# Reshaping a minibinder against macrophage migration inhibitory factor

The surface this binder covers is the edge of a beta sheet, lined with phenylalanine and leucine side chains and bordered by loops and helices. It belongs to a macrophage migration inhibitory factor from a flowering plant.

Target sequence: MPCLTLSTNVNLEGVDTSAVLAEATRVVADVIDKPQNVCLYVMVVLKGSVPICFGGTQQPAAYGELVSIGGLDPVTNKKISAGIATILSKNLSIPKSRFFLLFFDTKANPAQELAHCLHALHQE

Starting minibinder, 91 residues: GTVTIDADIDDGQINVSVIARDDDGDDIAVMDIAGPLLKPKYSADDVIDYVLDGLRATRRSAGDSDPVFANIVDTLLDALDNADEITVTIN

Here is the predicted structure of the unmutated complex.
């Protein structure tokens, strides 16, 4: 289940957040190489009015996290980052130069999941 | 332990893959970062700084709300602080 969380210092009052959420869902669903109906399992969380300082200023900025079970690679990451940046620029006037997106693919972290389980069992 | 960082600079953005490994060579955390170019050129140290800045910003934002994600970020930050070797490749 892909989960995209977007945090911004922009106030969302008066913004068509339903449109932002729908556009972001489509970007993630279209790019992630998964069976049909992936968009039914895409979660998008949008957080506004979060205090953010970037490069020493509090000008409009955004920060995002995308967690997925597979489907994340350099090609998809570029497409998703570009698509989300465009949505935020268009709807929230956030410059693309002030947006970061981090990607965590749980299939790419099987050692982290196993190490976590082993540490819990051994109480190291 | 060691950290491997692979950076790909293309089309006005930087895409970074970060892999932390333990002393046995096993992957213990992996994370990718996509963001804007903040400098016209990146040295290996500039890429490491970019990763550290991204991870720290994420940790402050993700804090109490996502403890599994926070653990992965903390693991990567600790690995970078204590690494015997950090290998950076810029394409």
């Amino acid at each position: 289940m892909p989960c995209l969380t977007l945090s911004t210092n922009v106030n969302l009052e008066g913004v068509d957040t339903s449109a932002v959420l729908a556009e972001a869902t489509r970007v993630v669903a279209d790019v992630i190489d998964k069976p049909q109906n992936v968009c039914l399992y895409v979660m998008v969380v949008l957080k506004g009015s979060v205090p953010i300082c970037f490069g020493g200023t509090q000008q409009p900025a955004a920060y995002g996290e995308l967690v997925s079970i597979g489907g994340l690679d350099p090609v998809t990451n570029k497409k998703i980052s570009a698509g989300i940046a465009t949505i935020l620029s268009k709807n929230l006037s956030i410059p693309k130069s002030r947006f970061f997106l981090l990607f965590f693919d749980t299939k790419a972290n099987p050692a982290q999941e196993l190490a976590h389980c082993l540490h819990a069992l051994h109480q190291e | 332990g060691t950290v491997t960082i692979d950076a790909d600079i293309d089309d006005g953005q930087i895409n970074v893959s970060v892999i932390a490994r333990d002393d046995d060579g096993d992957d213990i955390a992996v994370m990718d970062i996509a963001g804007p170019l903040l400098k016209p050129k990146y040295s290996a140290d500039d890429v490491i700084d970019y990763v550290l800045d991204g991870l720290r910003a994420t940790r402050r934002s993700a804090g109490d709300s996502d403890p599994v994600f926070a653990n992965i970020v903390d693991t990567l930050l600790d690995a970078l602080d204590n690494a015997d070797e950090i290998t950076v490749t810029i394409n």

Every structure and binding outcome here is a computational prediction, not a measurement.

In the starting model, the binder's third strand pairs with the sheet edge through backbone hydrogen bonds, from binder D32 to target F103 and from binder A34 to target L101. Each trial changes the best design so far and is compared with it.

## Trial 1: D32Y

Besides pairing with target F103, binder D32 touches that residue and hydrogen-bonds to target N77. Does D32Y raise, lower or preserve predicted binding?

It raises it, and the change is kept. Y32 retains the backbone pairing, lies against target L72, P74, N77 and F103, and hydrogen-bonds to the backbone of L72. The ring probably covers this largely nonpolar patch better than a short, charged side chain can.

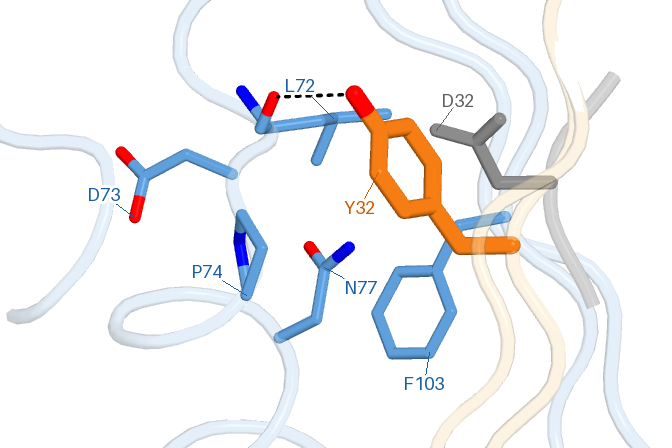
D32Y, with the old side chain in gray, the new one in orange, and target L72, D73, P74, N77 and F103 in blue. Here and below, any dashes link polar atoms that lie close in one sampled model; the discussion ignores those that don't recur across predictions.

## Trial 2: G35W

Binder G35, in the third strand, only grazes target F99 and F100. After G35W, does predicted binding go down?

Yes, sharply, and G35 stays. The binder can no longer be placed reliably on the target. The likely reason is that tryptophan needs far more room than the paired strands leave.

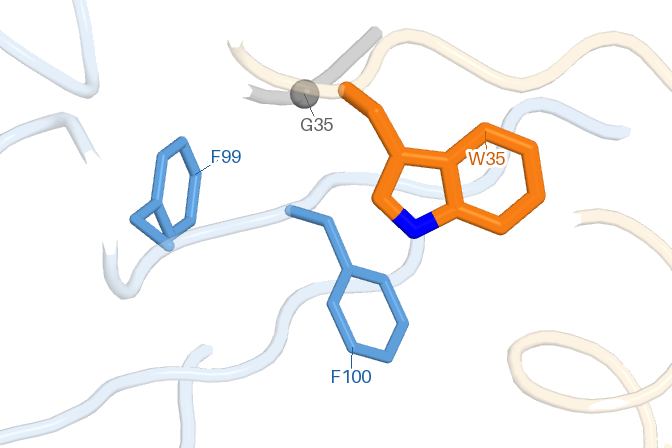
G35W beside target F99 and F100.

## Trial 3: D10R/Y50R

D10, in the binder's first strand, forms a salt bridge with target K78, while Y50, in its first helix, rests against target F100. Is D10R/Y50R enhancing, neutral or detrimental for predicted affinity?

Strongly detrimental, so neither change is kept. No dependable bound structure emerges. Arginine could repel K78 from one position and suit F100 poorly at the other, but the two effects cannot be separated.

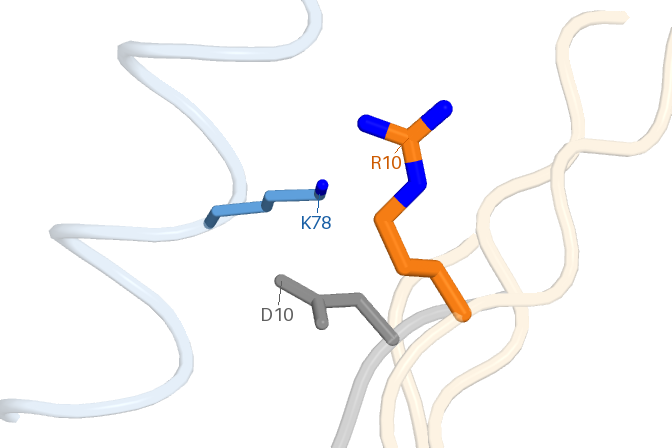
D10R beside target K78.

## Trial 4: I33K/G54H

Binder I33, in the third strand, sits against target L102, which G54 in the first helix just brushes. Should we expect I33K/G54H to leave binding intact or change it?

Expect a change, much for the worse. The model settles on no convincing complex, and the pair is dropped. A buried charge beside the leucine, crowding by histidine, or both could be responsible.

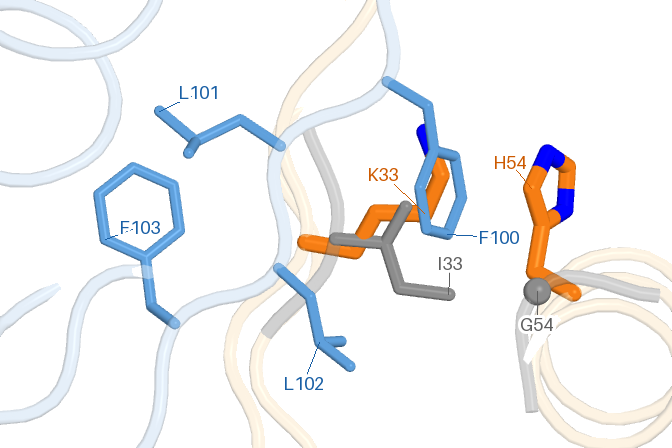
I33K/G54H with target F100, L101, L102 and F103.

## Trial 5: D8I/Y32R

Binder D8, in the first strand, makes a salt bridge with target K78, and Y32 covers the patch around target L72 and F103. Does D8I/Y32R raise, lower or preserve modelled binding?

It lowers it greatly, so D8 and Y32 remain. The binder's position becomes uncertain. The pair removes both a charge partner for K78 and an aromatic ring, and either loss might matter.

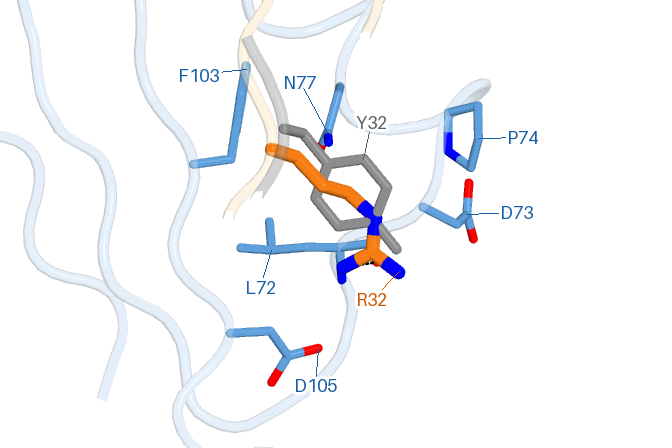
Y32R among target L72, D73, P74, N77, F103 and D105.

## Trial 6: Y32F

Binder Y32 offers its patch a ring and also a hydrogen bond to the backbone of target L72. Does predicted binding fall after Y32F?

No, it stays about level, and Y32 is retained. F32 loses that hydrogen bond but keeps the strand pairing and contacts target L72, D73, P74, N77 and F103. This suggests that the ring supplies most of tyrosine's benefit.

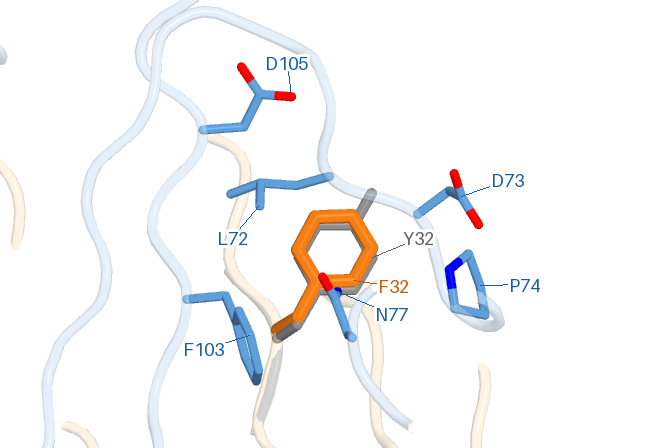
Y32F among target L72, D73, P74, N77, F103 and D105.

## Trial 7: Y50F/D66A

In the best design so far, binder Y50 leans on target F100, while the binder's loop residue D66 hydrogen-bonds to target H116 and touches H119. Is the computed effect of Y50F/D66A on affinity enhancing, neutral or detrimental?

Detrimental, and both changes are set aside. F50 still meets F100, but A66 has no consistent contact with the target. The lost loop contacts are a plausible cause, although the missing tyrosine hydroxyl may also count.

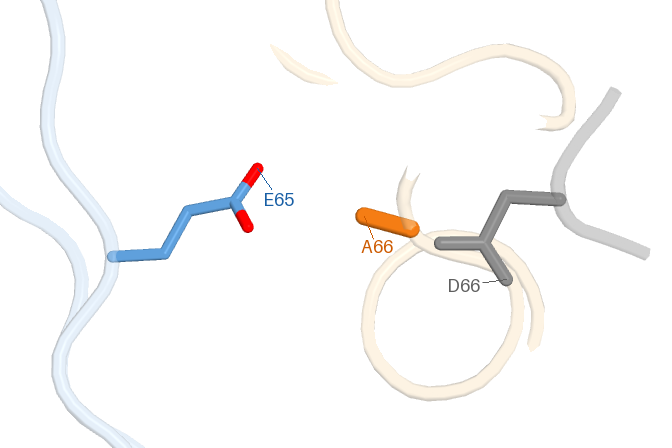
D66A near target E65, with the old binder laid onto the new pose.

## Trial 8: I72V/L76F

In the binder's second helix, I72 touches target F104 and Q112, and L76 also meets F104. Should I72V/L76F be expected to alter binding or leave it intact?

Predicted binding is left essentially intact, and the pair is not carried forward. V72 keeps Q112 but loses F104, which F76 still contacts. The larger residue may offset the smaller, or both positions may simply be tolerant.

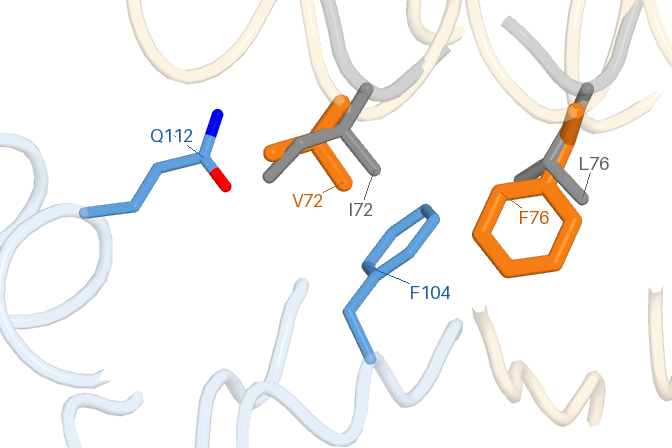
I72V/L76F with target F104 and Q112.

## Trial 9: S61R

Binder S61, in the first helix, hydrogen-bonds to target Y63. Does S61R strengthen, weaken or preserve predicted binding?

It strengthens it, and R61 joins Y32 in the best design so far. The arginine lies along target Y63 and E65 and forms a salt bridge with E65. Its length probably lets it stay against the ring while bringing a positive charge to the glutamate.

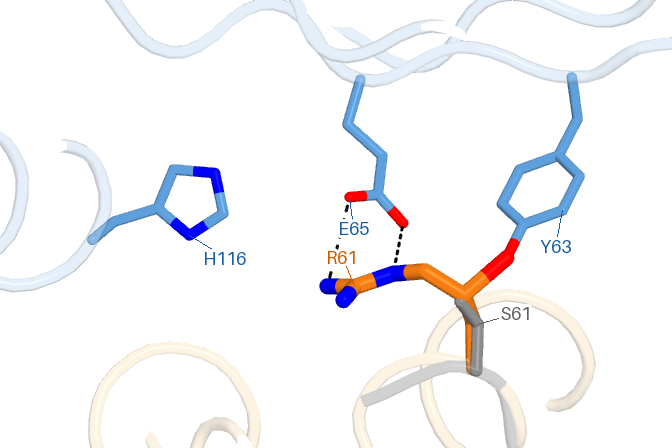
S61R with target Y63, E65 and H116.

## Trial 10: Y32D

Binder Y32 now contacts target L72, D73, P74, N77 and F103. After Y32D restores the starting residue, does modelled binding go down?

Yes, it does, so Y32 stays. D32 hydrogen-bonds to N77 and holds on to F103, but leaves the target's L72 to P74 stretch. Other contacts shift too, with binder V30 trading its backbone bond to target D105 for one to N109. The result again points to the value of a ring here.

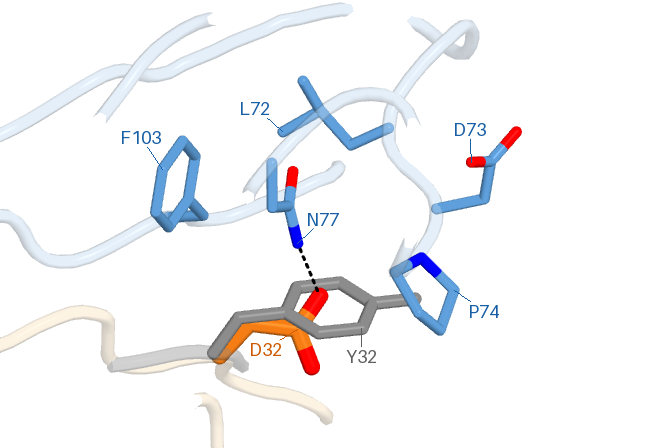
Y32D among target L72, D73, P74, N77 and F103.

## Trial 11: R61I

Binder R61 touches target Y63 and pairs its charge with E65. Is R61I enhancing, neutral or detrimental for modelled affinity?

Detrimental, and R61 is retained. Isoleucine still reaches Y63 but cannot make the salt bridge, and binder M31 loses contact with target L102. Nonpolar contact with Y63 apparently does not replace what arginine offers.

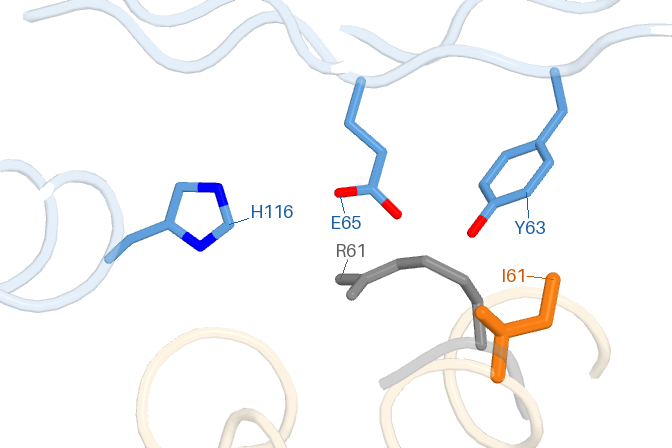
R61I with target Y63, E65 and H116.

## Trial 12: F69I

Binder F69, in the second helix, sits against target E65, F104 and H116. Should we expect F69I to leave binding as it is or change it?

Expect a large change for the better, and I69 is carried forward. It keeps F104 and H116 and now reaches target V67. A compact, branched side chain may fit this spot better than a broad ring. The contacts alone do not explain so large a gain, since some are lost elsewhere and binder D66 comes near the like-charged target E65.

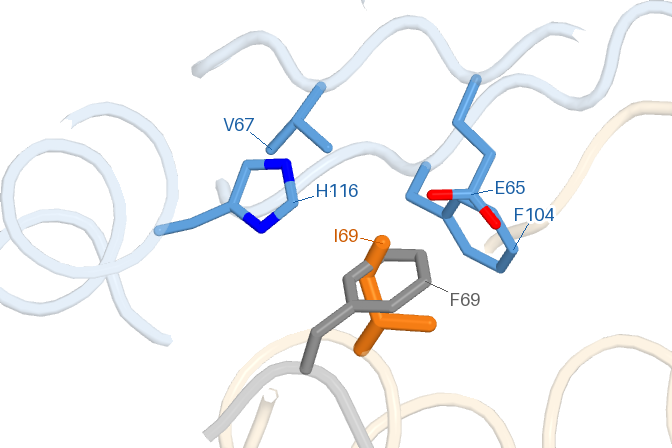
F69I with target E65, V67, F104 and H116.

## Trial 13: G35A

Binder G35 makes only glancing contact with target F99 and F100. Does G35A raise, lower or preserve computed binding?

It lowers it, and glycine stays. A35 presses against F100, while the salt bridge from binder D10 to target K78 disappears. Taken with G35W, this suggests that even a methyl group nudges the binder out of position. An added contact need not be a useful one.

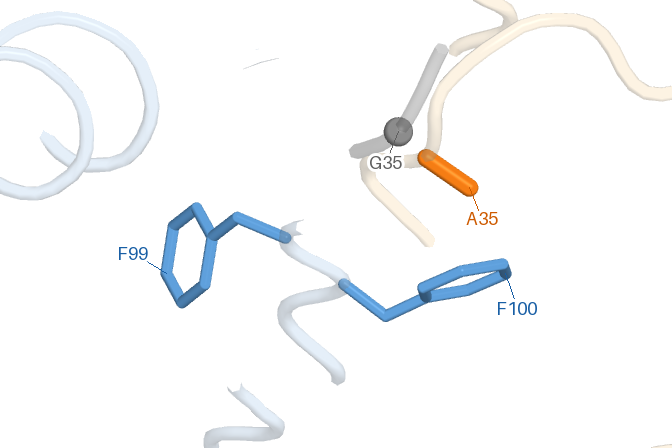
G35A beside target F99 and F100.

## Trial 14: N15Y/G54I

Binder N15, in the second strand, scarcely reaches target K78 and S81, and binder G54 only skims target L102. After N15Y/G54I, does predicted binding drop?

No, it rises instead, and both changes are kept. Y15 lies against K78, I54 meets L102, and binder S65 gains a hydrogen bond to target Q123. Both larger side chains plausibly fill gaps, though neither can be credited alone.

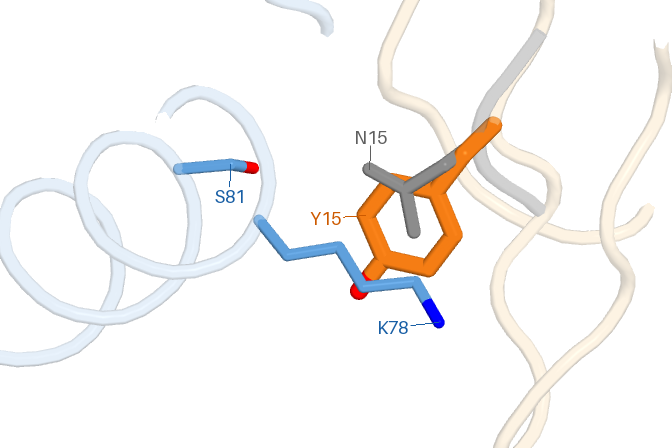
N15Y beside target K78 and S81.

## Trial 15: R61Y

Binder R61 still rests on target Y63 and forms its salt bridge with E65. Would R61Y enhance predicted affinity, be neutral or harm it?

It harms it, so R61 remains. Y61 finds no stable partner on the target, and the bond from binder S65 to target Q123 is lost. Serine, isoleucine and tyrosine all trail arginine, which suggests that charge and reach matter more here than bulk.

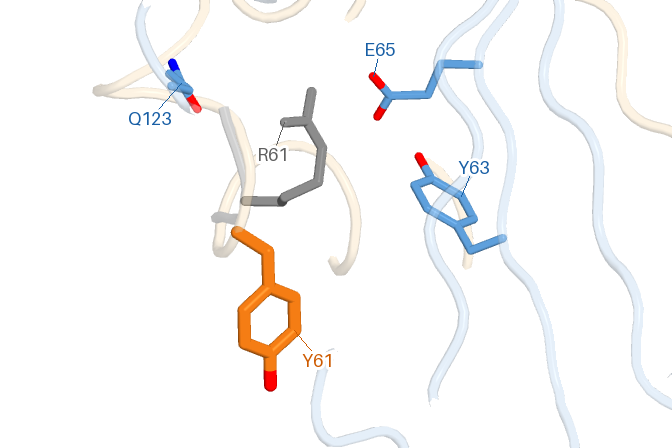
R61Y with target Y63, E65 and Q123.

## Trial 16: Y15K

Binder Y15 lies alongside target K78. Is Y15K expected to leave binding intact or change it?

The prediction changes greatly for the worse, and Y15 stays. K15 still touches K78, but binder D10 loses its salt bridge to that residue. Despite new contacts elsewhere, binder L38 and S65 also part from target F100 and Q123, respectively. Placing one positive charge against another probably unsettles the interface.

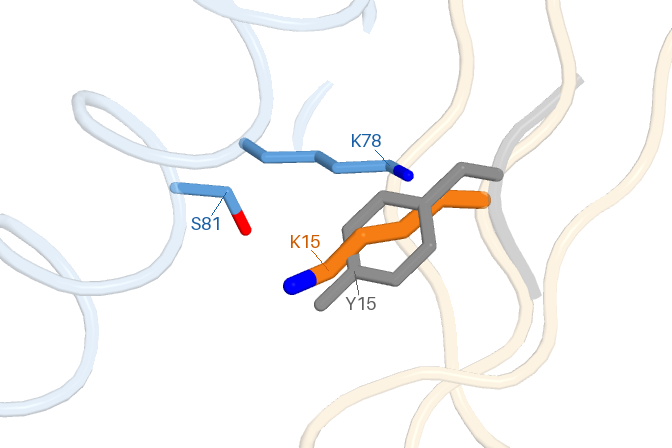
Y15K beside target K78 and S81.

## Trial 17: T4V

Binder T4, in the first strand, has no lasting contact with the target. Does T4V raise, lower or preserve predicted binding?

It roughly preserves it, and T4 is left in place. Valine does not engage the target either, so this swap between similarly shaped residues probably lies too far away to matter.

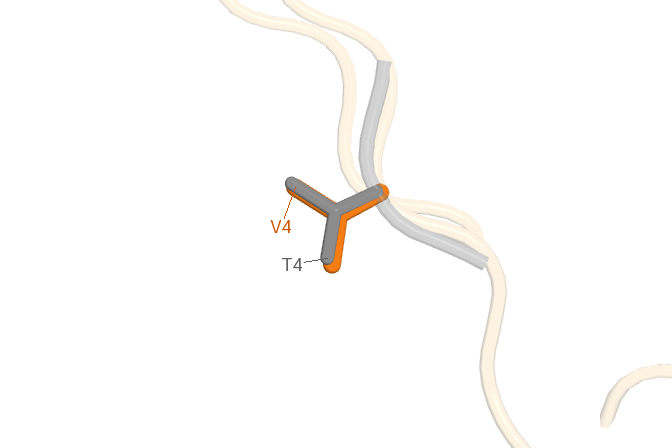
T4V, with no target residue close enough to be drawn.

## The best design

The best design overall carries N15Y/D32Y/G54I/S61R/F69I. Its predicted binding is far better than that of the start, and its interface is modelled with confidence.

Final sequence: GTVTIDADIDDGQIYVSVIARDDDGDDIAVMYIAGPLLKPKYSADDVIDYVLDILRATRRRAGDSDPVIANIVDTLLDALDNADEITVTIN

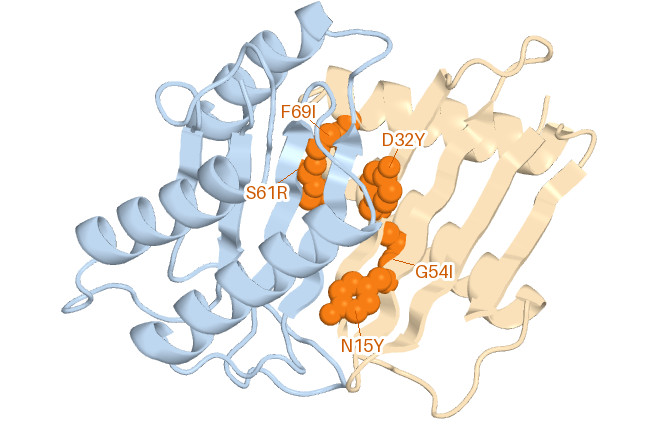
The whole final complex, with the target in pale blue, the binder in pale orange and the side chains that differ from the start as orange spheres.

## What this target wants from a binder

The predictions favor a binder strand paired with the target's sheet edge, with binder V30, Y32 and A34 bonded to the backbones of target D105, F103 and L101. Binder position 32 does best with an aromatic ring, either tyrosine or phenylalanine, and position 35 with glycine.

Over the sheet, they favor nonpolar side chains of suitable shape. Isoleucine is much preferred to phenylalanine at binder position 69, beside target V67 and F104. Binder I33 and I54 cover target L102, although neither was tested alone.

Around the target's charges, the models favor arginine at binder position 61, facing target E65. Target K78 is met by binder D8, D10 and Y15, with the evidence for the aspartates coming from contacts and paired changes.

The predictions argue against aspartate at binder position 32, added bulk at 35, an uncharged residue at 61 and lysine at 15. The paired changes also suggest caution about positive charges at binder positions 10, 32, 33 and 50, and about trimming away the loop contacts of D66.